Biochemist: The target is a MaoC-like domain-containing protein from Ferrovibrio.

Its sequence: MLKLRDLTVGQSFERPGPELTQARFIAFGQLHGTDAPIHTDPDYAAKTPFGGTIAHGMMILAVFESWLCSLFGSTAWDRGGSFQSKLLNVVKAGEPTTYRIKVKTCATDTVTLALTLHSGDRLLAIGEARLRLDLETA

The starting nanobody: EVQLVESGGGLVQAGGSLRLFCAASGFTVSKYMIAWLRQAPGKRREWVALITADGDINYADSVKDRFTISRDNAKNTVSLQMNSLKPEDTAIYFCARLEDYELDLWGQGTQVTVSS

Here is the predicted structure of the unmutated complex.
């Protein structure tokens, strides 16, 4: 785990995204009641503008939050942190993805992180996380 | 108020062309993925074309090379140029916004009728 107080502006982190299998799309849709054929039926999806099944938005964006917790611990969220993100393009089944975090600002009690999701040169998502430092230990 | 309003539909003979327009109000169209969908009587709604927030464009196989989606950021509109129209293109056409890969806003639609 990394400490927020040790971060510097411009510092970045990168990880590969999870394996995006059709079985995971089907299971996610069944669990959440979001089993529309654009996510779950490859033959249907192949004929659409998407060209294949696409991930659920929640599935893709949740990786940022889980990764932030793994990097900095869940305690950073307990102090009133925030996370927001937006999907700019589709993420297809089997598509290799890369998640990135870059330190935007380091203030006295807050660190702001820029979040991006890529597949090669394609920018698929953007976001921002604001995490609060524990002033007692700073 | 957040709205999408379609226009430009009508009656056209097979082989002809139409241009549909989708006017957005209450939000910036270039910040969202925008799709055209269509629905013929008694059939399921189907995807036609997509423009992503970062400008990628894709089409359903059935309309590829005949239809062109475009976006005018200054007018906050998306349009669909439809060429070489066939009777099977007859449908109500809807413009829709996607949020988190789900359709969250669409208009009332505009009728396109292609006669043989």
């Amino acid at each position: 785990m990394l400490k927020l107080r040790d971060l510097t502006v411009g510092q970045s982190f990168e990880r590969p995204g999870p394996e995006l299998t059709q079985a995971r799309f089907i299971a996610f849709g069944q669990l959440h009641g979001t089993d529309a054929p654009i996510h779950t039926d490859p033959d249907y999806a192949a004929k659409t503008p998407f060209g294949g099944t696409i991930a659920h938005g929640m599935m893709i964006l949740a990786v940022f939050e889980s990764w932030l917790c793994s990097l900095f611990g869940s305690t950073a969220w307990d102090r009133g942190g925030s996370f927001q993100s937006k999907l700019l393009n589709v993420v297809k089944a089997g598509e290799p993805t890369t998640y990135r975090i870059k330190v935007k600002t380091c203030a006295t009690d807050t660190v702001t992180l820029a979040l991006t999701l890529h597949s090669g040169d394609r920018l698929l998502a953007i976001g921002e996380a604001r995490l609060r430092l524990d002033l007692e230990t700073a | 108020e957040v709205q999408l309003v379609e226009s430009g539909g009508g009656l056209v003979q097979a082989g002809g062309s139409l241009r549909l327009f989708c006017a957005a109000s209450g939000f910036t169209v270039s910040k969202y993925m925008i799709a055209w969908l269509r629905q013929a009587p008694g059939k399921r709604r189907e995807w036609v074309a997509l423009i992503t927030a970062d400008g990628d464009i894709n089409y359903a196989d059935s309309v590829k090379d005949r239809f062109t989606i475009s976006r005018d950021n200054a007018k906050n509109t998306v349009s669909l140029q439809m060429n070489s129209l066939k009777p099977e293109d007859t449908a109500i056409y809807f413009c829709a916004r996607l949020e988190d890969y789900e359709l969250d806003l669409w208009g009332q639609g505009t009728q396109v009728t292609v006669s043989s």

Structural biologist: All the structures and binding effects here come from computation rather than measurement.

Biochemist: Numbering each chain sequentially, what does T52W in CDR2 do?

Structural biologist: It is predicted to impair binding severely. The binder's Thr52 rests against target Asn89, and with tryptophan no reliable pose emerges. The large ring may simply not fit, and threonine stays.

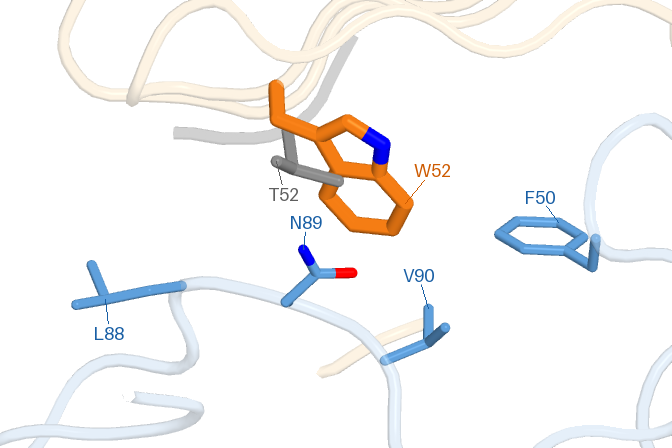
T52W, with the old side chain gray, the new one orange, and target Phe50, Leu88, Asn89 and Val90 blue. The close-ups each come from a single predicted structure, whose polar contacts are dashed; the discussion ignores those that don't recur across predictions.

Biochemist: What about Y101G in CDR3?

Structural biologist: That makes a far poorer predicted binder. The binder's Tyr101 lies between the target's Ile54 to Gly57 stretch and its Leu87, Asn89 and Val90, while the hydroxyl hydrogen-bonds to the backbone of target Asn89 and Val91. Glycine only grazes this pocket, and new packing elsewhere apparently cannot compensate.

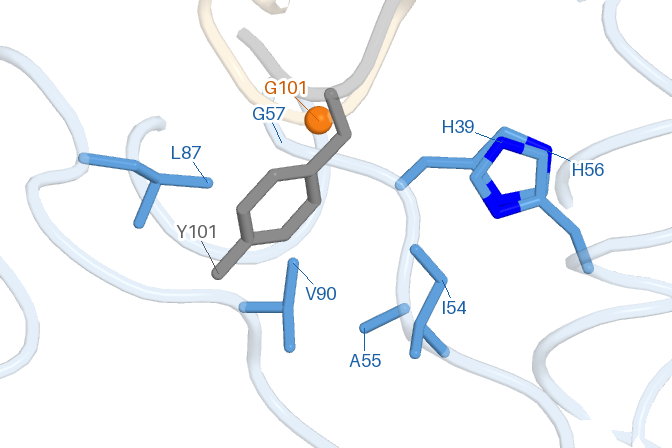
Y101G among target residues including Ile54, Gly57, Leu87 and Val90.

Biochemist: And K31D in CDR1 together with I57T in CDR2?

Structural biologist: The pair is predicted to improve binding and enters the working design. Binder Lys31 has a backbone hydrogen bond to target Lys86, which Asp31 only brushes. Binder position 57 has no persistent target contact either way. A negative charge near Lys86 plausibly helps, but neither substitution can be credited alone.

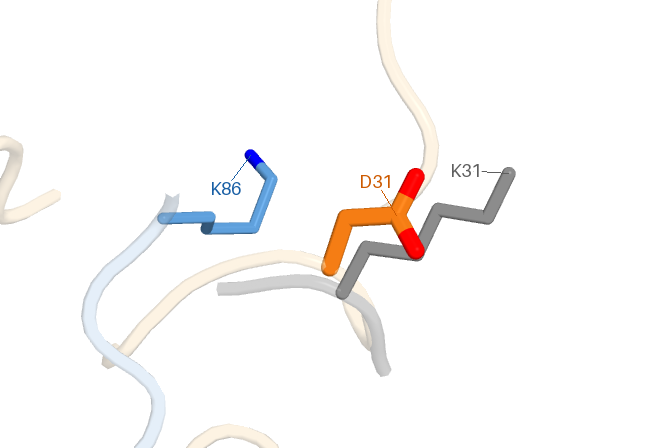
K31D beside target Lys86.

Biochemist: How does M33N in CDR1 fare?

Structural biologist: It is a much poorer predicted binder, so methionine remains. The binder's Met33 lies against target Leu88, Asn89 and Val90, whereas the variant cannot be placed with confidence. A short, polar side chain probably suits this largely hydrophobic patch less well.

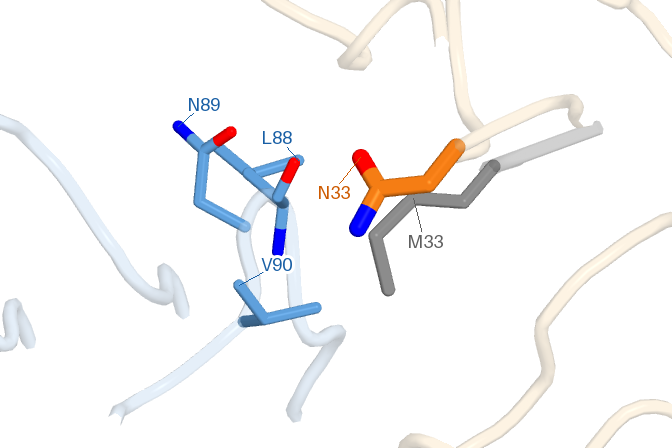
M33N with target Leu88, Asn89 and Val90.

Biochemist: What happens with Y101F?

Structural biologist: This step is predicted to impair binding greatly, and it yields no dependable pose. Phenylalanine keeps the ring and lacks only the hydroxyl, which suggests that the tyrosine's hydrogen bonds to the target backbone help anchor CDR3.

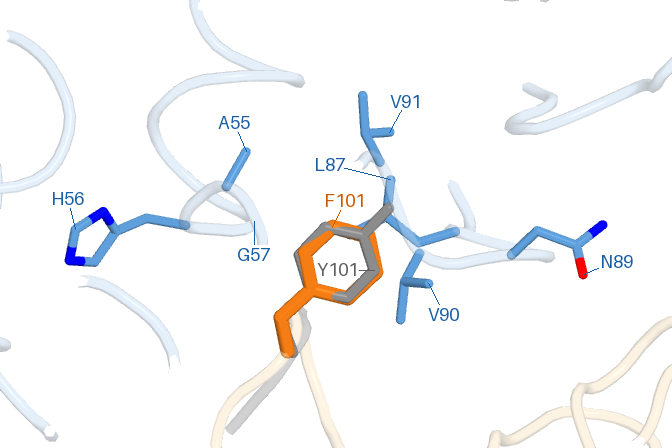
Y101F near target Gly57, Leu87, Asn89 and Val91.

Biochemist: And Y59V in CDR2?

Structural biologist: It gives a better predicted binder and is carried forward. Both side chains only skim target Thr48 and Pro49, so the effect may be indirect. Next door, binder Asn58 gains a hydrogen bond to the Pro49 backbone, and binder Ala60 settles against Thr48 and Pro49. The smaller residue may let this segment sit more snugly, although binder Glu102 loses its hydrogen bond to target His39.

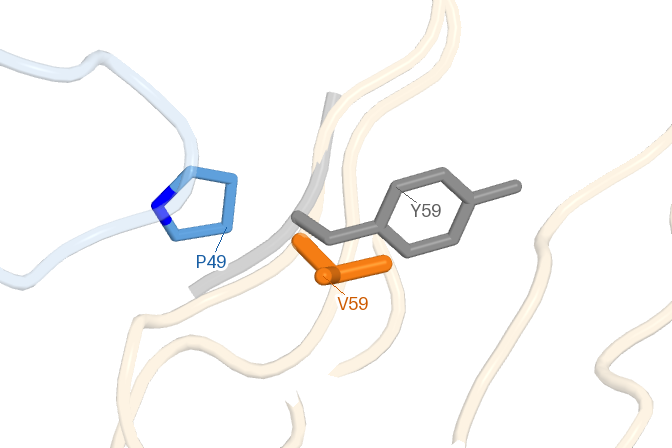
Y59V beside target Pro49.

Biochemist: What does Y101I do to this working design?

Structural biologist: It is predicted to impair binding and is set aside. Isoleucine still reaches the target's hydrophobic Ile54, Leu87 and Val90, but gives up the tyrosine's other packing and its hydrogen bonds. Binder Asp54 also stops hydrogen-bonding to target Asn89.

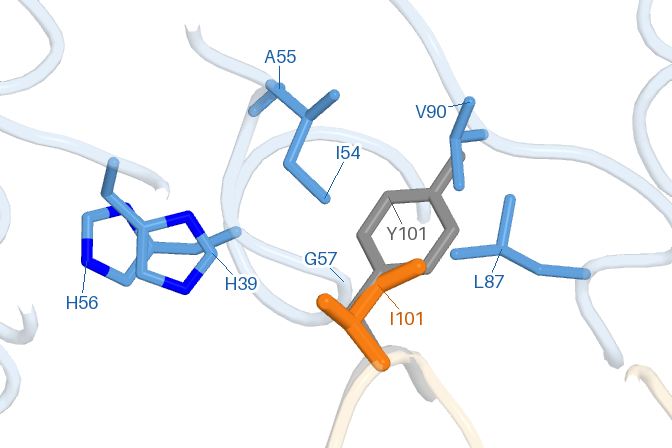
Y101I with target Ile54, Gly57, Leu87 and Val90.

Biochemist: How about Y101M?

Structural biologist: The result is a far poorer predicted binder. Methionine touches target Ile54, Gly57, Leu87 and Val90 without replacing the hydroxyl's bonds. Hydrogen bonds shift elsewhere too, with binder Thr52 and Asp100 gaining them while Asp56 and Asn58 lose theirs. Hydrophobic filling alone seems insufficient.

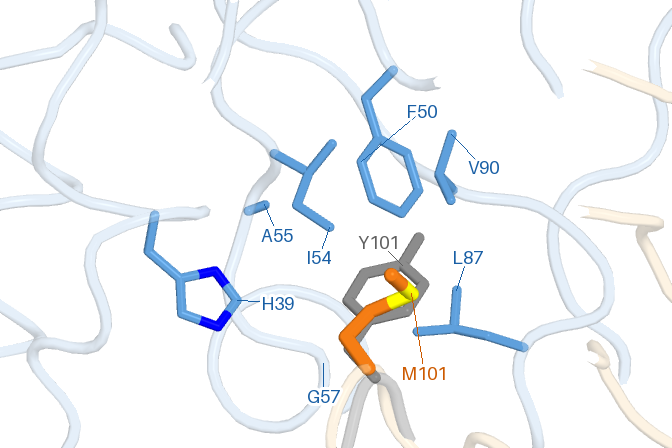
Y101M amid target Ile54, Gly57, Leu87 and Val90.

Biochemist: And Y101F, now that the binder carries Val59?

Structural biologist: Again it is predicted to impair binding sharply. This time there is a pose to inspect, and the ring keeps all the tyrosine's packing partners but lacks its bonds to the backbone of target Asn89 and Val91. Other contacts shift as well, but the missing hydroxyl is the simplest explanation.

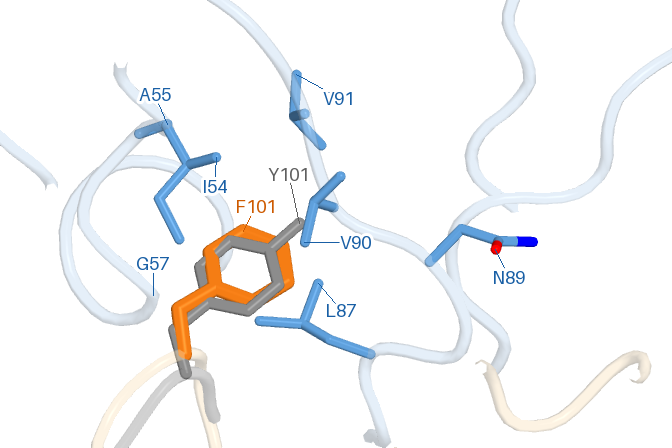
Y101F with target Ile54, Leu87, Asn89, Val90 and Val91.

Biochemist: What comes of Y101W?

Structural biologist: A much poorer predicted binder, with no trustworthy placement on the target. Tryptophan is probably too bulky for the pocket that tyrosine fills, and its ring nitrogen is not positioned to stand in for the hydroxyl.

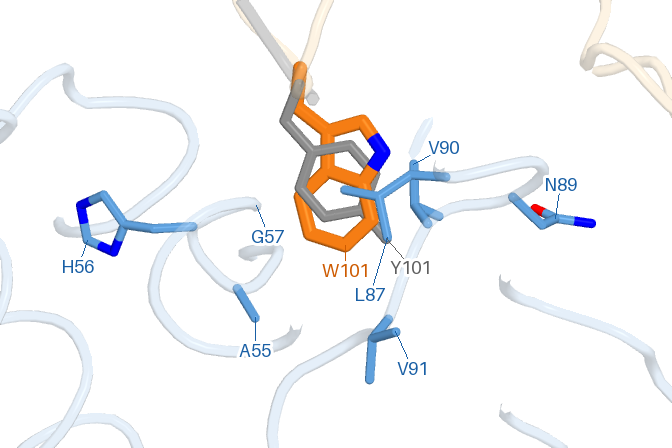
Y101W near target Gly57, Leu87, Asn89 and Val91.

Biochemist: What about L50W with D56E, both in CDR2?

Structural biologist: Together they are predicted to impair binding heavily, and neither is kept. Binder Trp50 retains the leucine's packing against target Pro49 and Phe50 and adds a hydrogen bond to the Pro49 backbone. Binder Glu56, like the aspartate, bonds to target Asn89. However, binder Met33 loses target Leu88 and Asn89, and binder Ala60 loses target Thr48. Added bulk may displace neighbours, though the substitutions' effects cannot be separated.

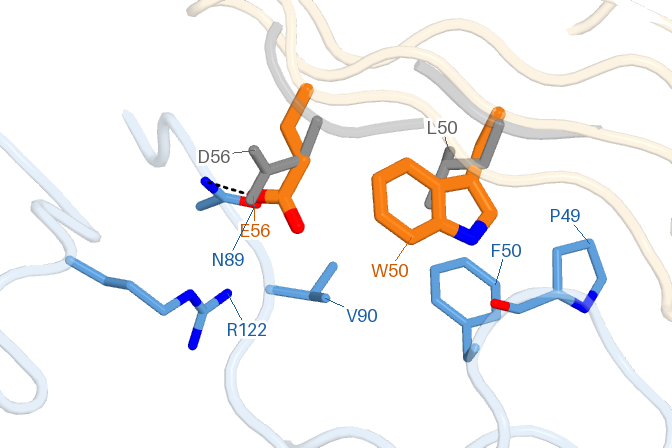
L50W and D56E with target Pro49, Phe50, Asn89, Val90 and Arg122.

Biochemist: And L50Y with T52H?

Structural biologist: This pair also makes a far poorer predicted binder. Both positions keep their packing partners, and binder His52 adds a hydrogen bond to target Asn89. Meanwhile binder Asp56 loses its own bond to Asn89, and binder Met33 and Ala60 part from target Leu88 and Thr48, respectively. Crowding is again plausible, from either substitution or both.

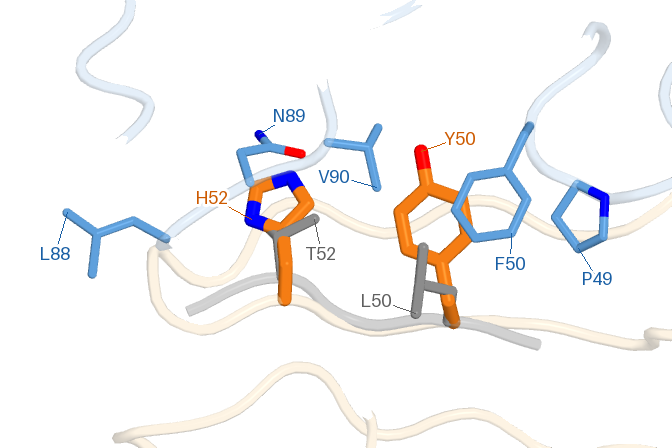
L50Y and T52H beside target Pro49, Phe50, Leu88 and Asn89.

Biochemist: How does Y101E turn out?

Structural biologist: It is predicted to impair binding severely. Glutamate contacts target Ile54, Leu87 and Val90 and even hydrogen-bonds to the Val91 backbone, but neither it nor binder Asp56 now bonds to target Asn89. Placing a charge among hydrophobic residues is probably costly too.

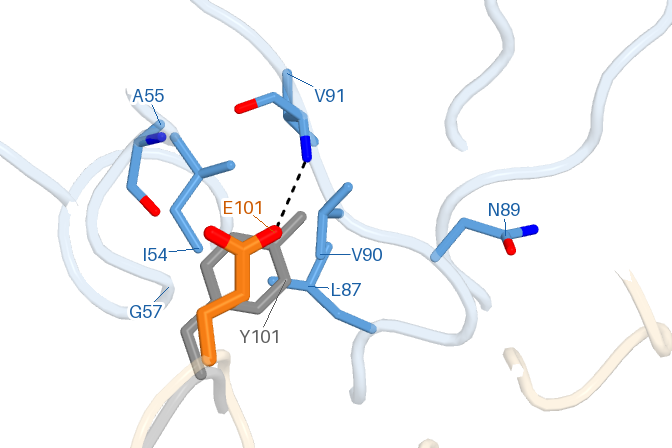
Y101E among target Ile54, Leu87, Asn89, Val90 and Val91.

Biochemist: What does A53I in CDR2 do?

Structural biologist: It is predicted to improve binding and joins the working design. Isoleucine preserves the alanine's packing and backbone hydrogen bond with target Leu88 while also reaching target Lys86. Binder Asp31 gains a salt bridge to Lys86, binder Asp54 a backbone bond to Leu88, and framework Trp47 contact with target Tyr44. These gains seem to outweigh losses at binder Met33, Asn58 and Ala60.

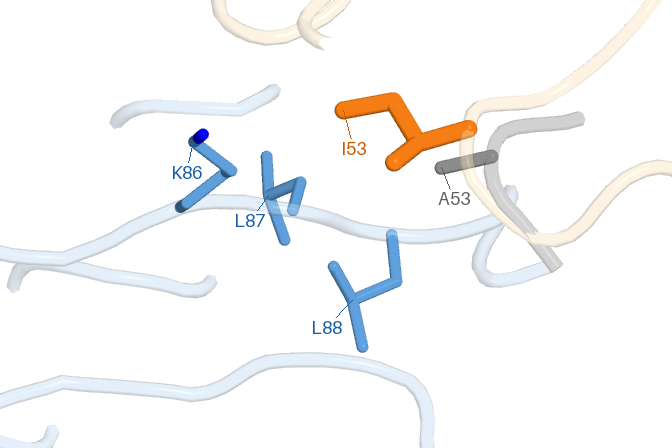
A53I with target Lys86, Leu87 and Leu88.

Biochemist: And Y101F combined with E102Y in CDR3?

Structural biologist: That is a much poorer predicted binder. Binder Phe101 loses the hydroxyl's bonds and some packing. Binder Glu102 touches target Thr34 and hydrogen-bonds to His39 in the working design, whereas Tyr102 finds no lasting partner. Y101F alone is strongly disfavored in earlier steps, so the share due to E102Y is unclear.

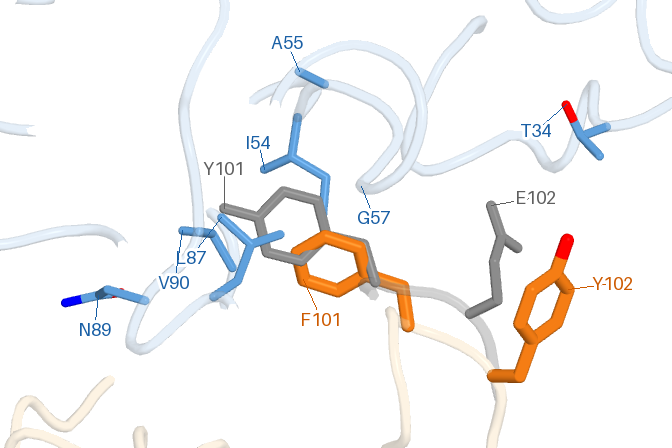
Y101F and E102Y with target Thr34, Ile54, Leu87 and Val90.

Biochemist: Which design comes out best overall?

Structural biologist: The one carrying K31D, A53I, I57T and Y59V. It is a far better predicted binder than the starting nanobody, with a confidently modelled interface.

Its sequence: EVQLVESGGGLVQAGGSLRLFCAASGFTVSDYMIAWLRQAPGKRREWVALITIDGDTNVADSVKDRFTISRDNAKNTVSLQMNSLKPEDTAIYFCARLEDYELDLWGQGTQVTVSS

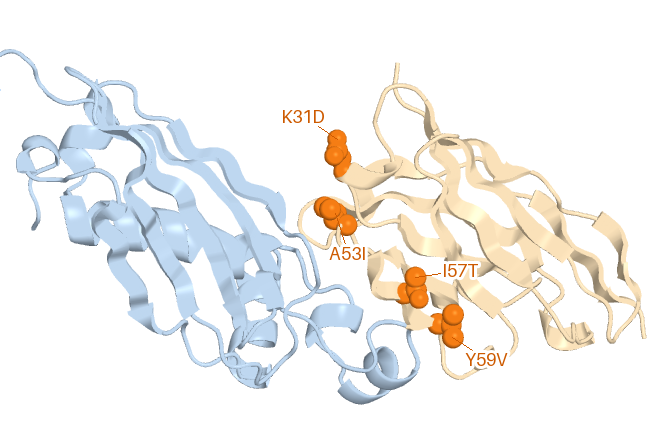
The whole final complex, with the target pale blue, the binder pale orange and the side chains that differ from the start as orange spheres.

Biochemist: So what does this target want from a binder?

Structural biologist: Most clearly, the predictions favor tyrosine at binder position 101, with a ring to pack among target Ile54, Leu87 and Val90 and a hydroxyl to bond to the backbone of Asn89 and Val91. None of the replacements tried matches it.

Along the target's Lys86 to Val90 stretch, they favor the binder's hydrophobic Met33 and Ile53, a compact Thr52, and hydrogen bonds from Asp54 and Asp56 to target Asn89. Binder Asp31 complements target Lys86, though its contribution is never isolated. Around the target's Thr48 to Phe50 loop, binder Trp47, Leu50, Asn58 and Ala60 supply packing, and valine is preferred to tyrosine at neighbouring position 59.

They argue against asparagine at binder position 33, tryptophan at 52 and, less certainly, aromatics at 50, which appear only in paired substitutions. An added hydrogen bond does not ensure better predicted binding when neighbouring contacts give way.